The surface this nanobody covers is an almost entirely helical patch, part hydrophobic and part polar, on the cellobiose-specific IIA component of a PTS system from an unclassified Spiroplasma. All structures and outcomes here are computed, and only experiments could confirm them.

Target: MDWEAISFGIITSTASAKSNAFKAIEAAKSKDFNLSNSLIETAKSELSSARKFHMDVVAKEANKEKVEYSVLYIHAEDSLTSAEVIIQLSVQIIDIWKDKK

Starting nanobody: DVQLQESGGGSVQAGGSLTLSCTASGLISSDNIMGWYRQAPGKERELIATILSEDLKIYKDSVQGRFIITRDNTGDNTKSTVTLQMNRLKPEDTAVYYCNTIEPGTAKRTWGQGTRVTVSS

Co-folded model of the target and the binder:
């Protein structure tokens, strides 16, 4: 298992997901709710792709295969968690802006 | 498929500079991760520098401040060029240098053929 490539892929995809979630909030502030929704869906798709790698690791550990841990991979996993939280909060913030009109 | 072509390797005296270039051909996303690795004789290949996103670059500690990675994407996604400017070269930098790209969604690597760098003391 190419841990470096998996970790870099997760970090890159979650960084993009976080960026798109913040841009979605800015679009909502400007009342562009079509763009806001599109950016949130892109962020969710990017997070889903990154989460697939996490599930591959879980399956490997469940099969008792040796798993190498590194600070780089730990950072990649932390990025998954933070991106999920940011997206969930961004959706709530966008809903608030939609209700303000 | 993506093909990577490195250039710019050669021999230089310690303290000198070299610029390595890597051009990707074929269809490559601007989201692909591009970077440089090196392998000295009898040693494992090691990461030298990579660009993970527009604002996120990673360097090996021993080259930090001496090597500069930059990426130039054309407006057309069919070509990308990544450059490694190597300054204040040391004999310890002698190695074969490889360009590498990673598709973020699949973690699939593509390697170049490598370019040899020799630094004389």
């Amino acid at each position: 298992m190419d841990w470096e490539a998996i970790s870099f892929g997760i970090i890159t995809s979650t960084a993009s997901a976080k960026s798109n979630a913040f841009k979605a909030i800015e679009a909502a502030k400007s009342k562009d709710f079509n763009l806001s929704n599109s950016l949130i869906e892109t962020a969710k798709s990017e997070l889903s792709s990154a989460r697939k790698f996490h599930m591959d690791v879980v399956a490997k550990e469940a099969n008792k295969e040796k798993v190498e841990y590194s600070v780089l991979y730990i950072h990649a996993e932390d990025s998954l968690t933070s991106a999920e939280v940011i997206i969930q909060l961004s959706v709530q913030i966008i809903d608030i802006w939609k209700d303000k009109k | 498929d993506v093909q990577l072509q490195e250039s710019g390797g050669g021999s230089v005296q310690a303290g000198g500079s070299l610029t390595l270039s890597c051009t990707a051909s074929g269809l490559i996303s601007s989201d692909n991760i591009m970077g440089w690795y090196r392998q000295a004789p009898g040693k494992e290949r090691e990461l030298i520098a990579t660009i993970l996103s527009e604002d996120l670059k990673i360097y090996k500690d021993s080259v930090q401040g001496r090597f500069i990675i930059t990426r130039d994407n054309t407006g057309d996604n069919t070509k990308s060029t990544v450059t490694l400017q190597m300054n204040r070269l040391k004999p310890e930098d002698t190695a074969v240098y490889y360009c590498n790209t990673i598709e973020p969604g699949t973690a699939k690597r593509t390697w170049g053929q490598g370019t040899r760098v020799t630094v004389s003391s």

Numbering is sequential along each chain, with no antibody scheme. Initially, binder Ile33, Leu47, Thr50, Leu52 and Ile102 surround target Phe8, while binder Tyr37 hydrogen-bonds to target Glu4. Each variant is made from the parent, the best design so far.

## Variant 1: CDR1 and CDR2

I33S/L52Q scores far below the parent. Ile33 in CDR1 and Leu52 in CDR2 normally cover target Phe8, Ile11 and Thr12 between them, and the variant cannot be placed reliably. Polar side chains probably suit this patch poorly, though neither mutation is tested alone.

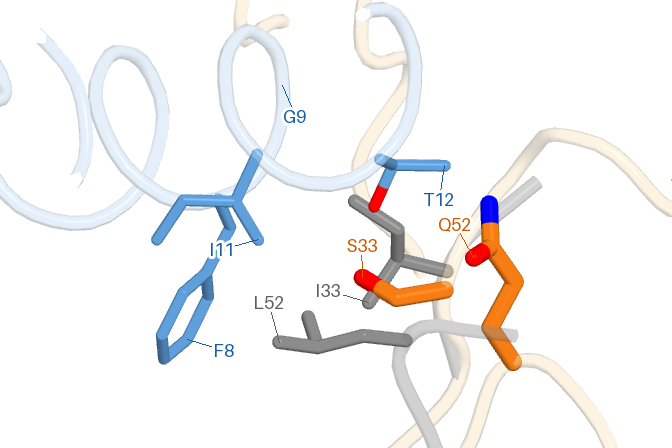
I33S/L52Q laid onto the parent's pose near target Phe8, Ile11 and Thr12, with old side chains gray, new ones orange and target residues blue. These views use one predicted model apiece and draw its polar contacts as dashes; some don't hold up in repeat predictions, and the text doesn't count them.

## Variant 2: CDR2 and CDR3

L52F/G105R is predicted to be harmless but brings no gain, so the parent stays. Phe52 still meets target Phe8 but lacks leucine's contact with Ile11 and backbone hydrogen bond to Thr12. In CDR3, Arg105 only grazes target Ser49 and Phe53, adding little over glycine.

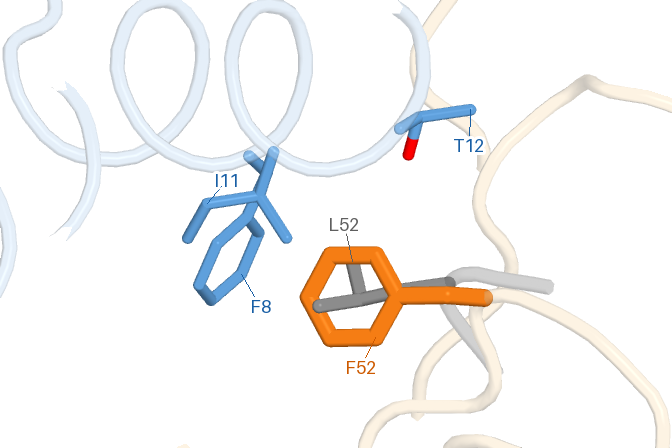
L52F beside target Phe8, Ile11 and Thr12.

## Variant 3: position 102

I102T brings a large predicted loss. Ile102 in CDR3 rests against target Ala5 and Phe8, and with threonine the pose becomes uncertain. A shorter side chain bearing a hydroxyl probably covers these nonpolar groups less well.

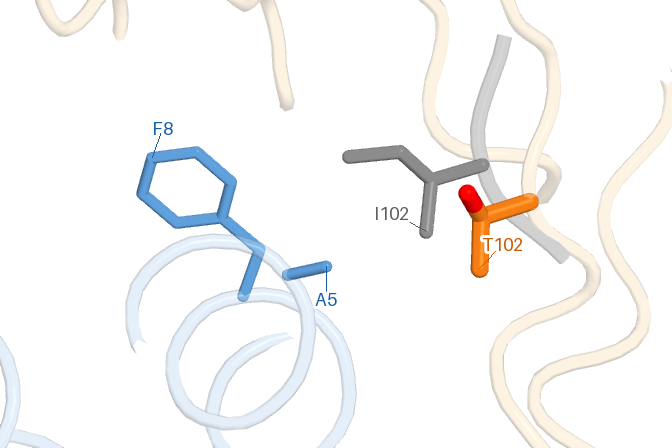
I102T beside target Ala5 and Phe8.

## Variant 4: position 32

With N32D the modelled interaction gets stronger, and the mutation is carried forward. It adds a negative charge to CDR1, but neither asparagine nor aspartate makes a lasting contact with the target, so the contacts do not explain the gain.

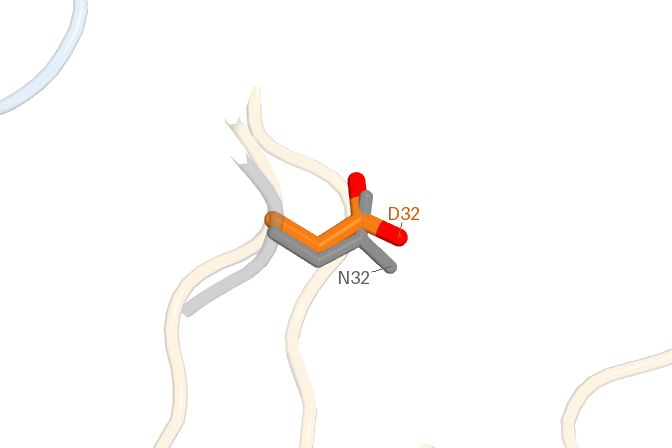
N32D, with no target residue close enough to draw.

## Variant 5: position 104

P104Y is far inferior by the score. In the current parent, Pro104 of CDR3 lies against target Gly9; tyrosine instead contacts Ser13 and hydrogen-bonds to it. In this loop sequence, the new bond apparently cannot make up for proline's close fit or rigidity.

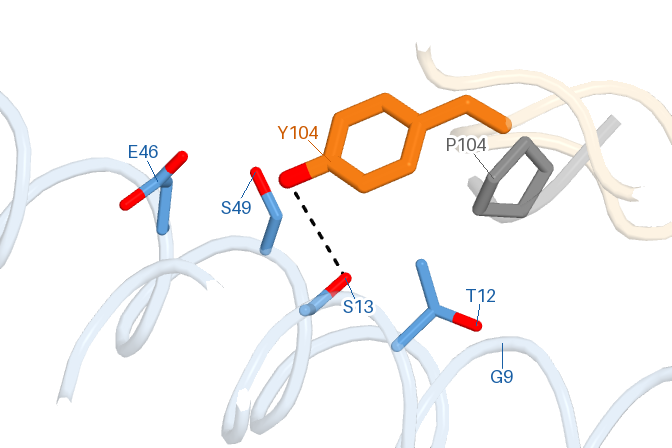
P104Y near target Gly9, Thr12 and Ser13.

## Variant 6: positions 53, 104 and 105

S53V/P104Y/G105R scores above the parent and replaces it. In CDR2, Val53 contacts target Thr12, whereas serine only brushed Ala15. Tyr104 lies across target Thr12, Ser13 and Glu46 and hydrogen-bonds to Glu46, with which Arg105 forms a salt bridge. In exchange, binder Ile33 loses its contact with target Thr12, Leu52 its hydrogen bond there, and Ile102 its contact with target Phe8.

The tyrosine that was harmful alone thus appears to depend on its neighbours. Engaging Glu46 together with Arg105 may help, but Val53 could also contribute.

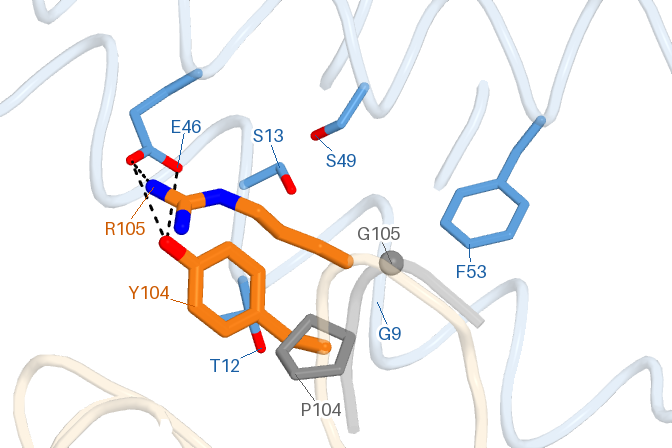
P104Y/G105R near target Thr12, Ser13 and Glu46.

## Variant 7: all three CDRs

D31L/L52R/R109P makes the modelled interaction much weaker, leaving no dependable pose. Asp31 in CDR1 had little contact to lose. Arg52, however, brings charge to where leucine met target Phe8 and Ile11, and proline cannot form the salt bridges from CDR3's Arg109 to target Asp2 and Glu4. Either could account for the loss.

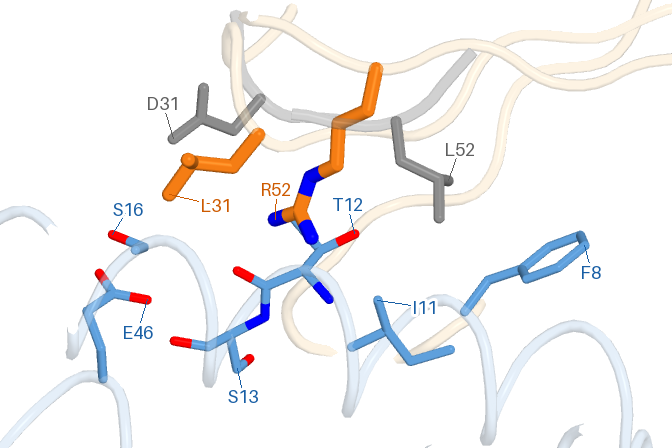
D31L/L52R laid onto the parent's pose near target Phe8, Ile11, Thr12 and Glu46.

## Variant 8: positions 104 and 105

Y104M/R105A is predicted to be very harmful. Met104 keeps only the contact with target Thr12, and Ala105 merely skims target Phe53. Both the hydrogen bond and the salt bridge to target Glu46 vanish, as does the contact with Ser13, suggesting that this nonpolar pair offers too little to a polar surface.

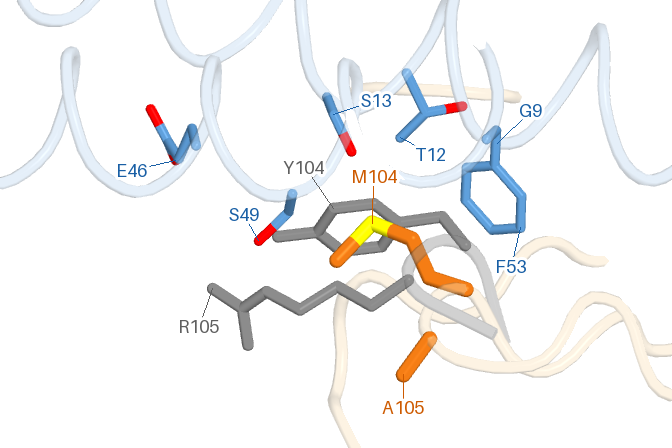
Y104M/R105A near target Thr12, Ser13, Glu46 and Phe53.

## Variant 9: leucines in CDR3

I102L/Y104L scores far below the parent. Leu102 reaches target Phe8 as well as Ala5, while Leu104 keeps Thr12 but trades Ser13 and Glu46 for Phe8 and Gly9. Binder Arg105 loses its salt bridge, and binder Ala107 leaves target Ala5 and Ile6. The new hydrophobic contacts seem to come at the expense of the rest of the loop.

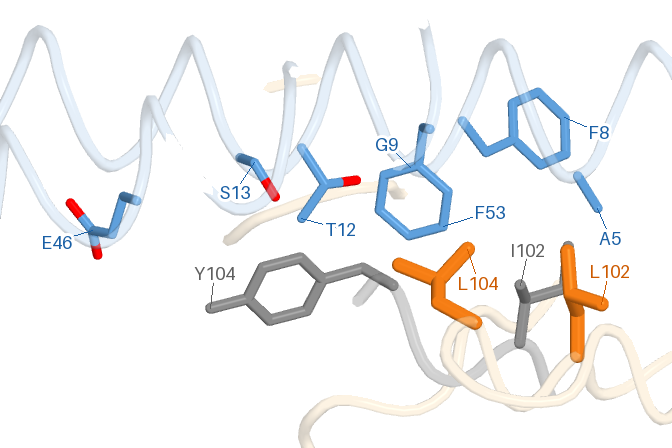
I102L/Y104L near target Ala5, Phe8, Gly9 and Thr12.

## Variant 10: positions 52, 53 and 104

A large predicted loss follows L52N/V53H/Y104I, and no reliable pose emerges. Asparagine puts a polar amide where leucine covered target Phe8 and Ile11, histidine adds bulk near Thr12, and isoleucine cannot hydrogen-bond to Glu46 as tyrosine did. Their separate costs are unknown.

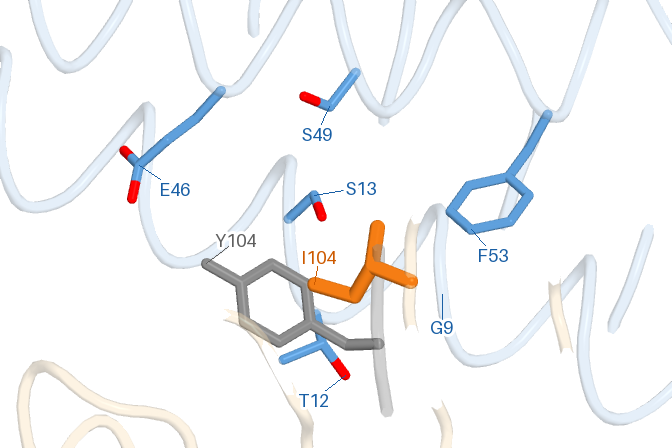
Y104I near target Thr12, Ser13 and Glu46.

## Variant 11: aliphatic exchanges

L52V/L56V/A107L is far inferior by the score, and its placement is uncertain. Ala107 in CDR3 nestles among target Ala5, Ile6 and Phe53, where leucine may be too large. The two valines also shorten CDR2 side chains near target Ile11, so crowding is only one possible cause.

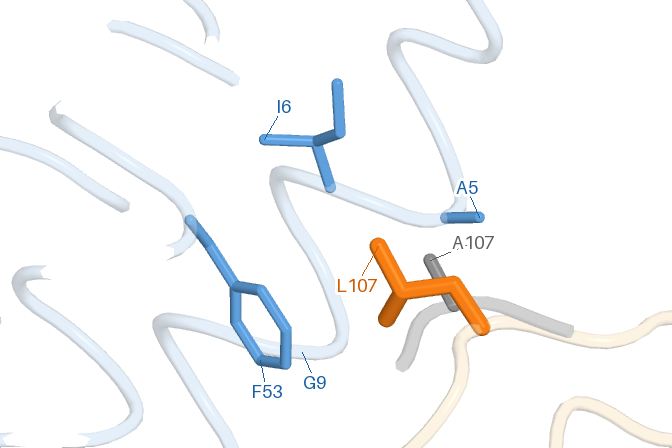
A107L beside target Ala5, Ile6, Gly9 and Phe53.

## Variant 12: position 109

R109I makes the modelled interaction much weaker. Isoleucine cannot replace arginine's salt bridges to target Asp2 and Glu4, and the nanobody no longer settles into a convincing pose. As a single mutation, this is good evidence that charge pairing matters here.

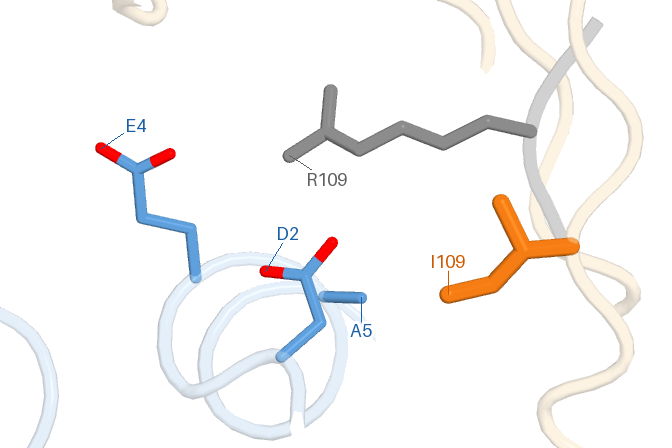
R109I beside target Asp2, Glu4 and Ala5.

## Variant 13: positions 31, 52 and 54

D31Q/L52V/E54G scores below the parent. Gln31 gains a hydrogen bond to target Ser16, but Val52 keeps Phe8 without reaching Ile11, and binder Tyr104 no longer lies against target Glu46. Since variant 2 tolerated losing Ile11, that alone is a doubtful explanation. Position 54 has no stable contact either way, although glycine could loosen CDR2.

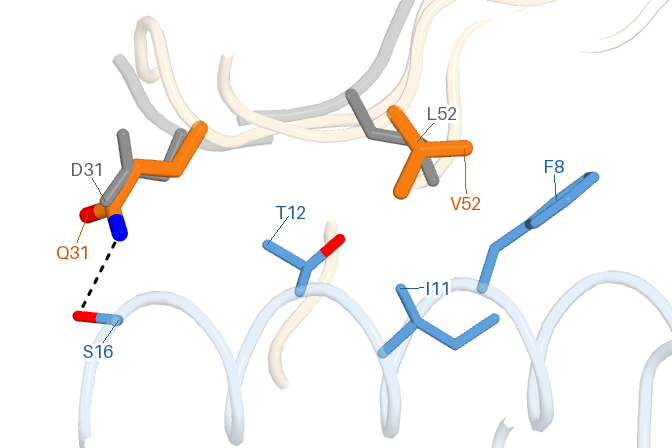
D31Q/L52V near target Phe8, Ile11, Thr12 and Ser16.

## Variant 14: position 56

L56N scores level with the parent and is not adopted. Leu56 in CDR2 only brushes target Ile11, and asparagine makes no persistent contact, consistent with a peripheral position that tolerates a polar group.

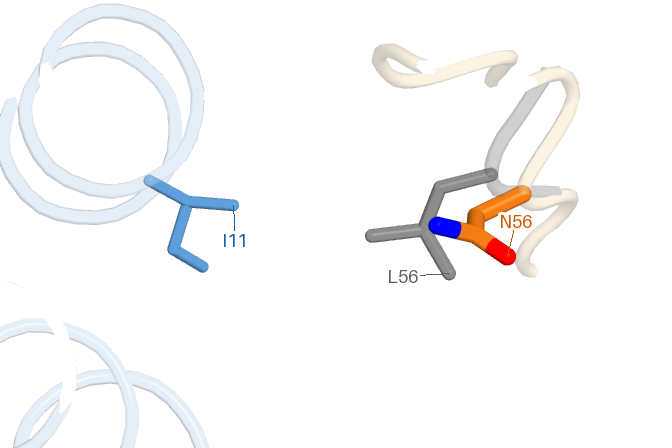
L56N beside target Ile11.

## Variant 15: positions 31 and 33

D31P/I33N is predicted to be harmful. Pro31 meets target Ser16, but Asn33 hardly reaches Phe8, whose ring probably suits isoleucine better. Binder Val53 and Ile58 lose their contacts with target Thr12 and Phe8, respectively, and Arg105 swaps its salt bridge for a hydrogen bond to target Ser45. Ile102 regains target Phe8 and Tyr104 adds a backbone hydrogen bond to target Ser13, apparently without compensating.

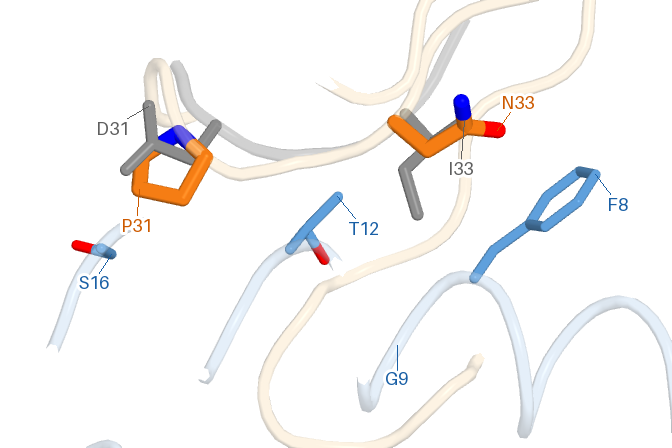
D31P/I33N near target Phe8, Thr12 and Ser16.

## Variant 16: positions 31 and 53

D31L/V53R gives a predicted gain and is kept. Where aspartate scarcely reached the target, Leu31 contacts Glu46 and makes a backbone hydrogen bond to Thr12. Arg53 rests on target Ala15 instead of Thr12. Binder Ile33 and Leu52 both close on Thr12, with Leu52 recovering its backbone hydrogen bond.

Tyr104 and Arg105 give up target Glu46, so those links are dispensable here. A closer fit around Thr12 may outweigh them, though neither mutation can be credited alone.

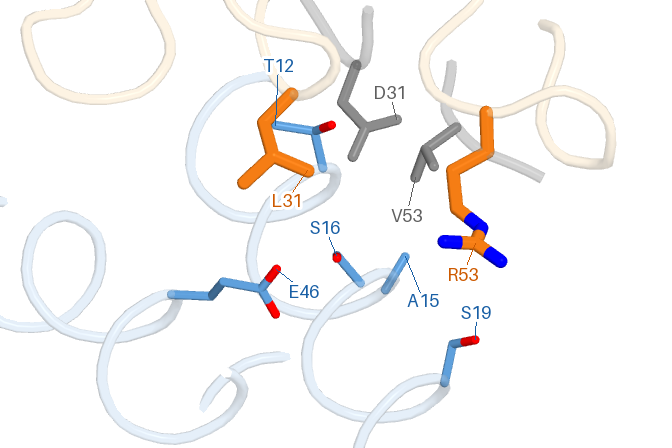
D31L/V53R near target Thr12, Ala15 and Glu46.

## What the predictions favor

The best design is variant 16, which carries D31L/N32D/S53R/P104Y/G105R relative to the start. It scores far above the starting nanobody, and its interface is predicted with confidence.

Final nanobody: DVQLQESGGGSVQAGGSLTLSCTASGLISSLDIMGWYRQAPGKERELIATILREDLKIYKDSVQGRFIITRDNTGDNTKSTVTLQMNRLKPEDTAVYYCNTIEYRTAKRTWGQGTRVTVSS

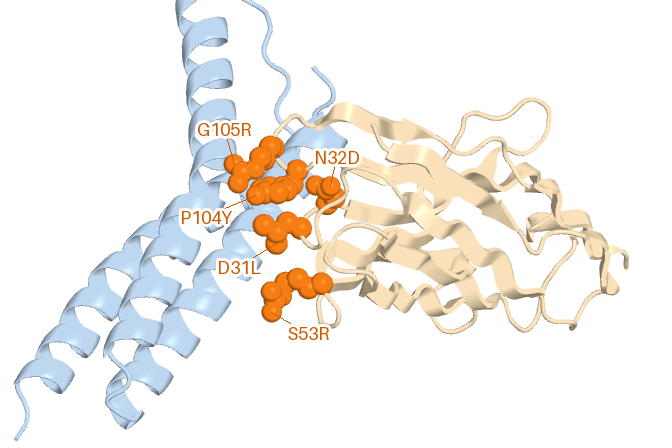
The final complex, with the target pale blue, the binder pale orange and side chains that differ from the start as orange spheres.

The predictions favor a largely hydrophobic collar around target Phe8, supplied by binder Ile33, Leu47, Thr50, Leu52 and Ile58, with backbone hydrogen bonds linking Leu31 and Leu52 to target Thr12. The acidic Asp2 and Glu4 call for a positive partner, binder Arg109, backed by Tyr37. Target Ala5 is matched by nonpolar Ile102 and small Ala107. Single mutations directly support Ile102, Arg109 and, for unclear reasons, Asp32.

On the polar side, the preferred binder residues are Tyr104, lying over target Thr12 and Ser13, and Arg105, which ends up against Ser49 and hydrogen-bonded to Ser48. They are best kept together, since tyrosine introduced alone brings a large predicted loss. The scores argue against removing the charge at binder position 109 or making 102 polar. Less certainly, because these changes come in combinations, they also disfavor polar residues at 33 and 52, aliphatic replacements for Tyr104, and extra bulk at 107.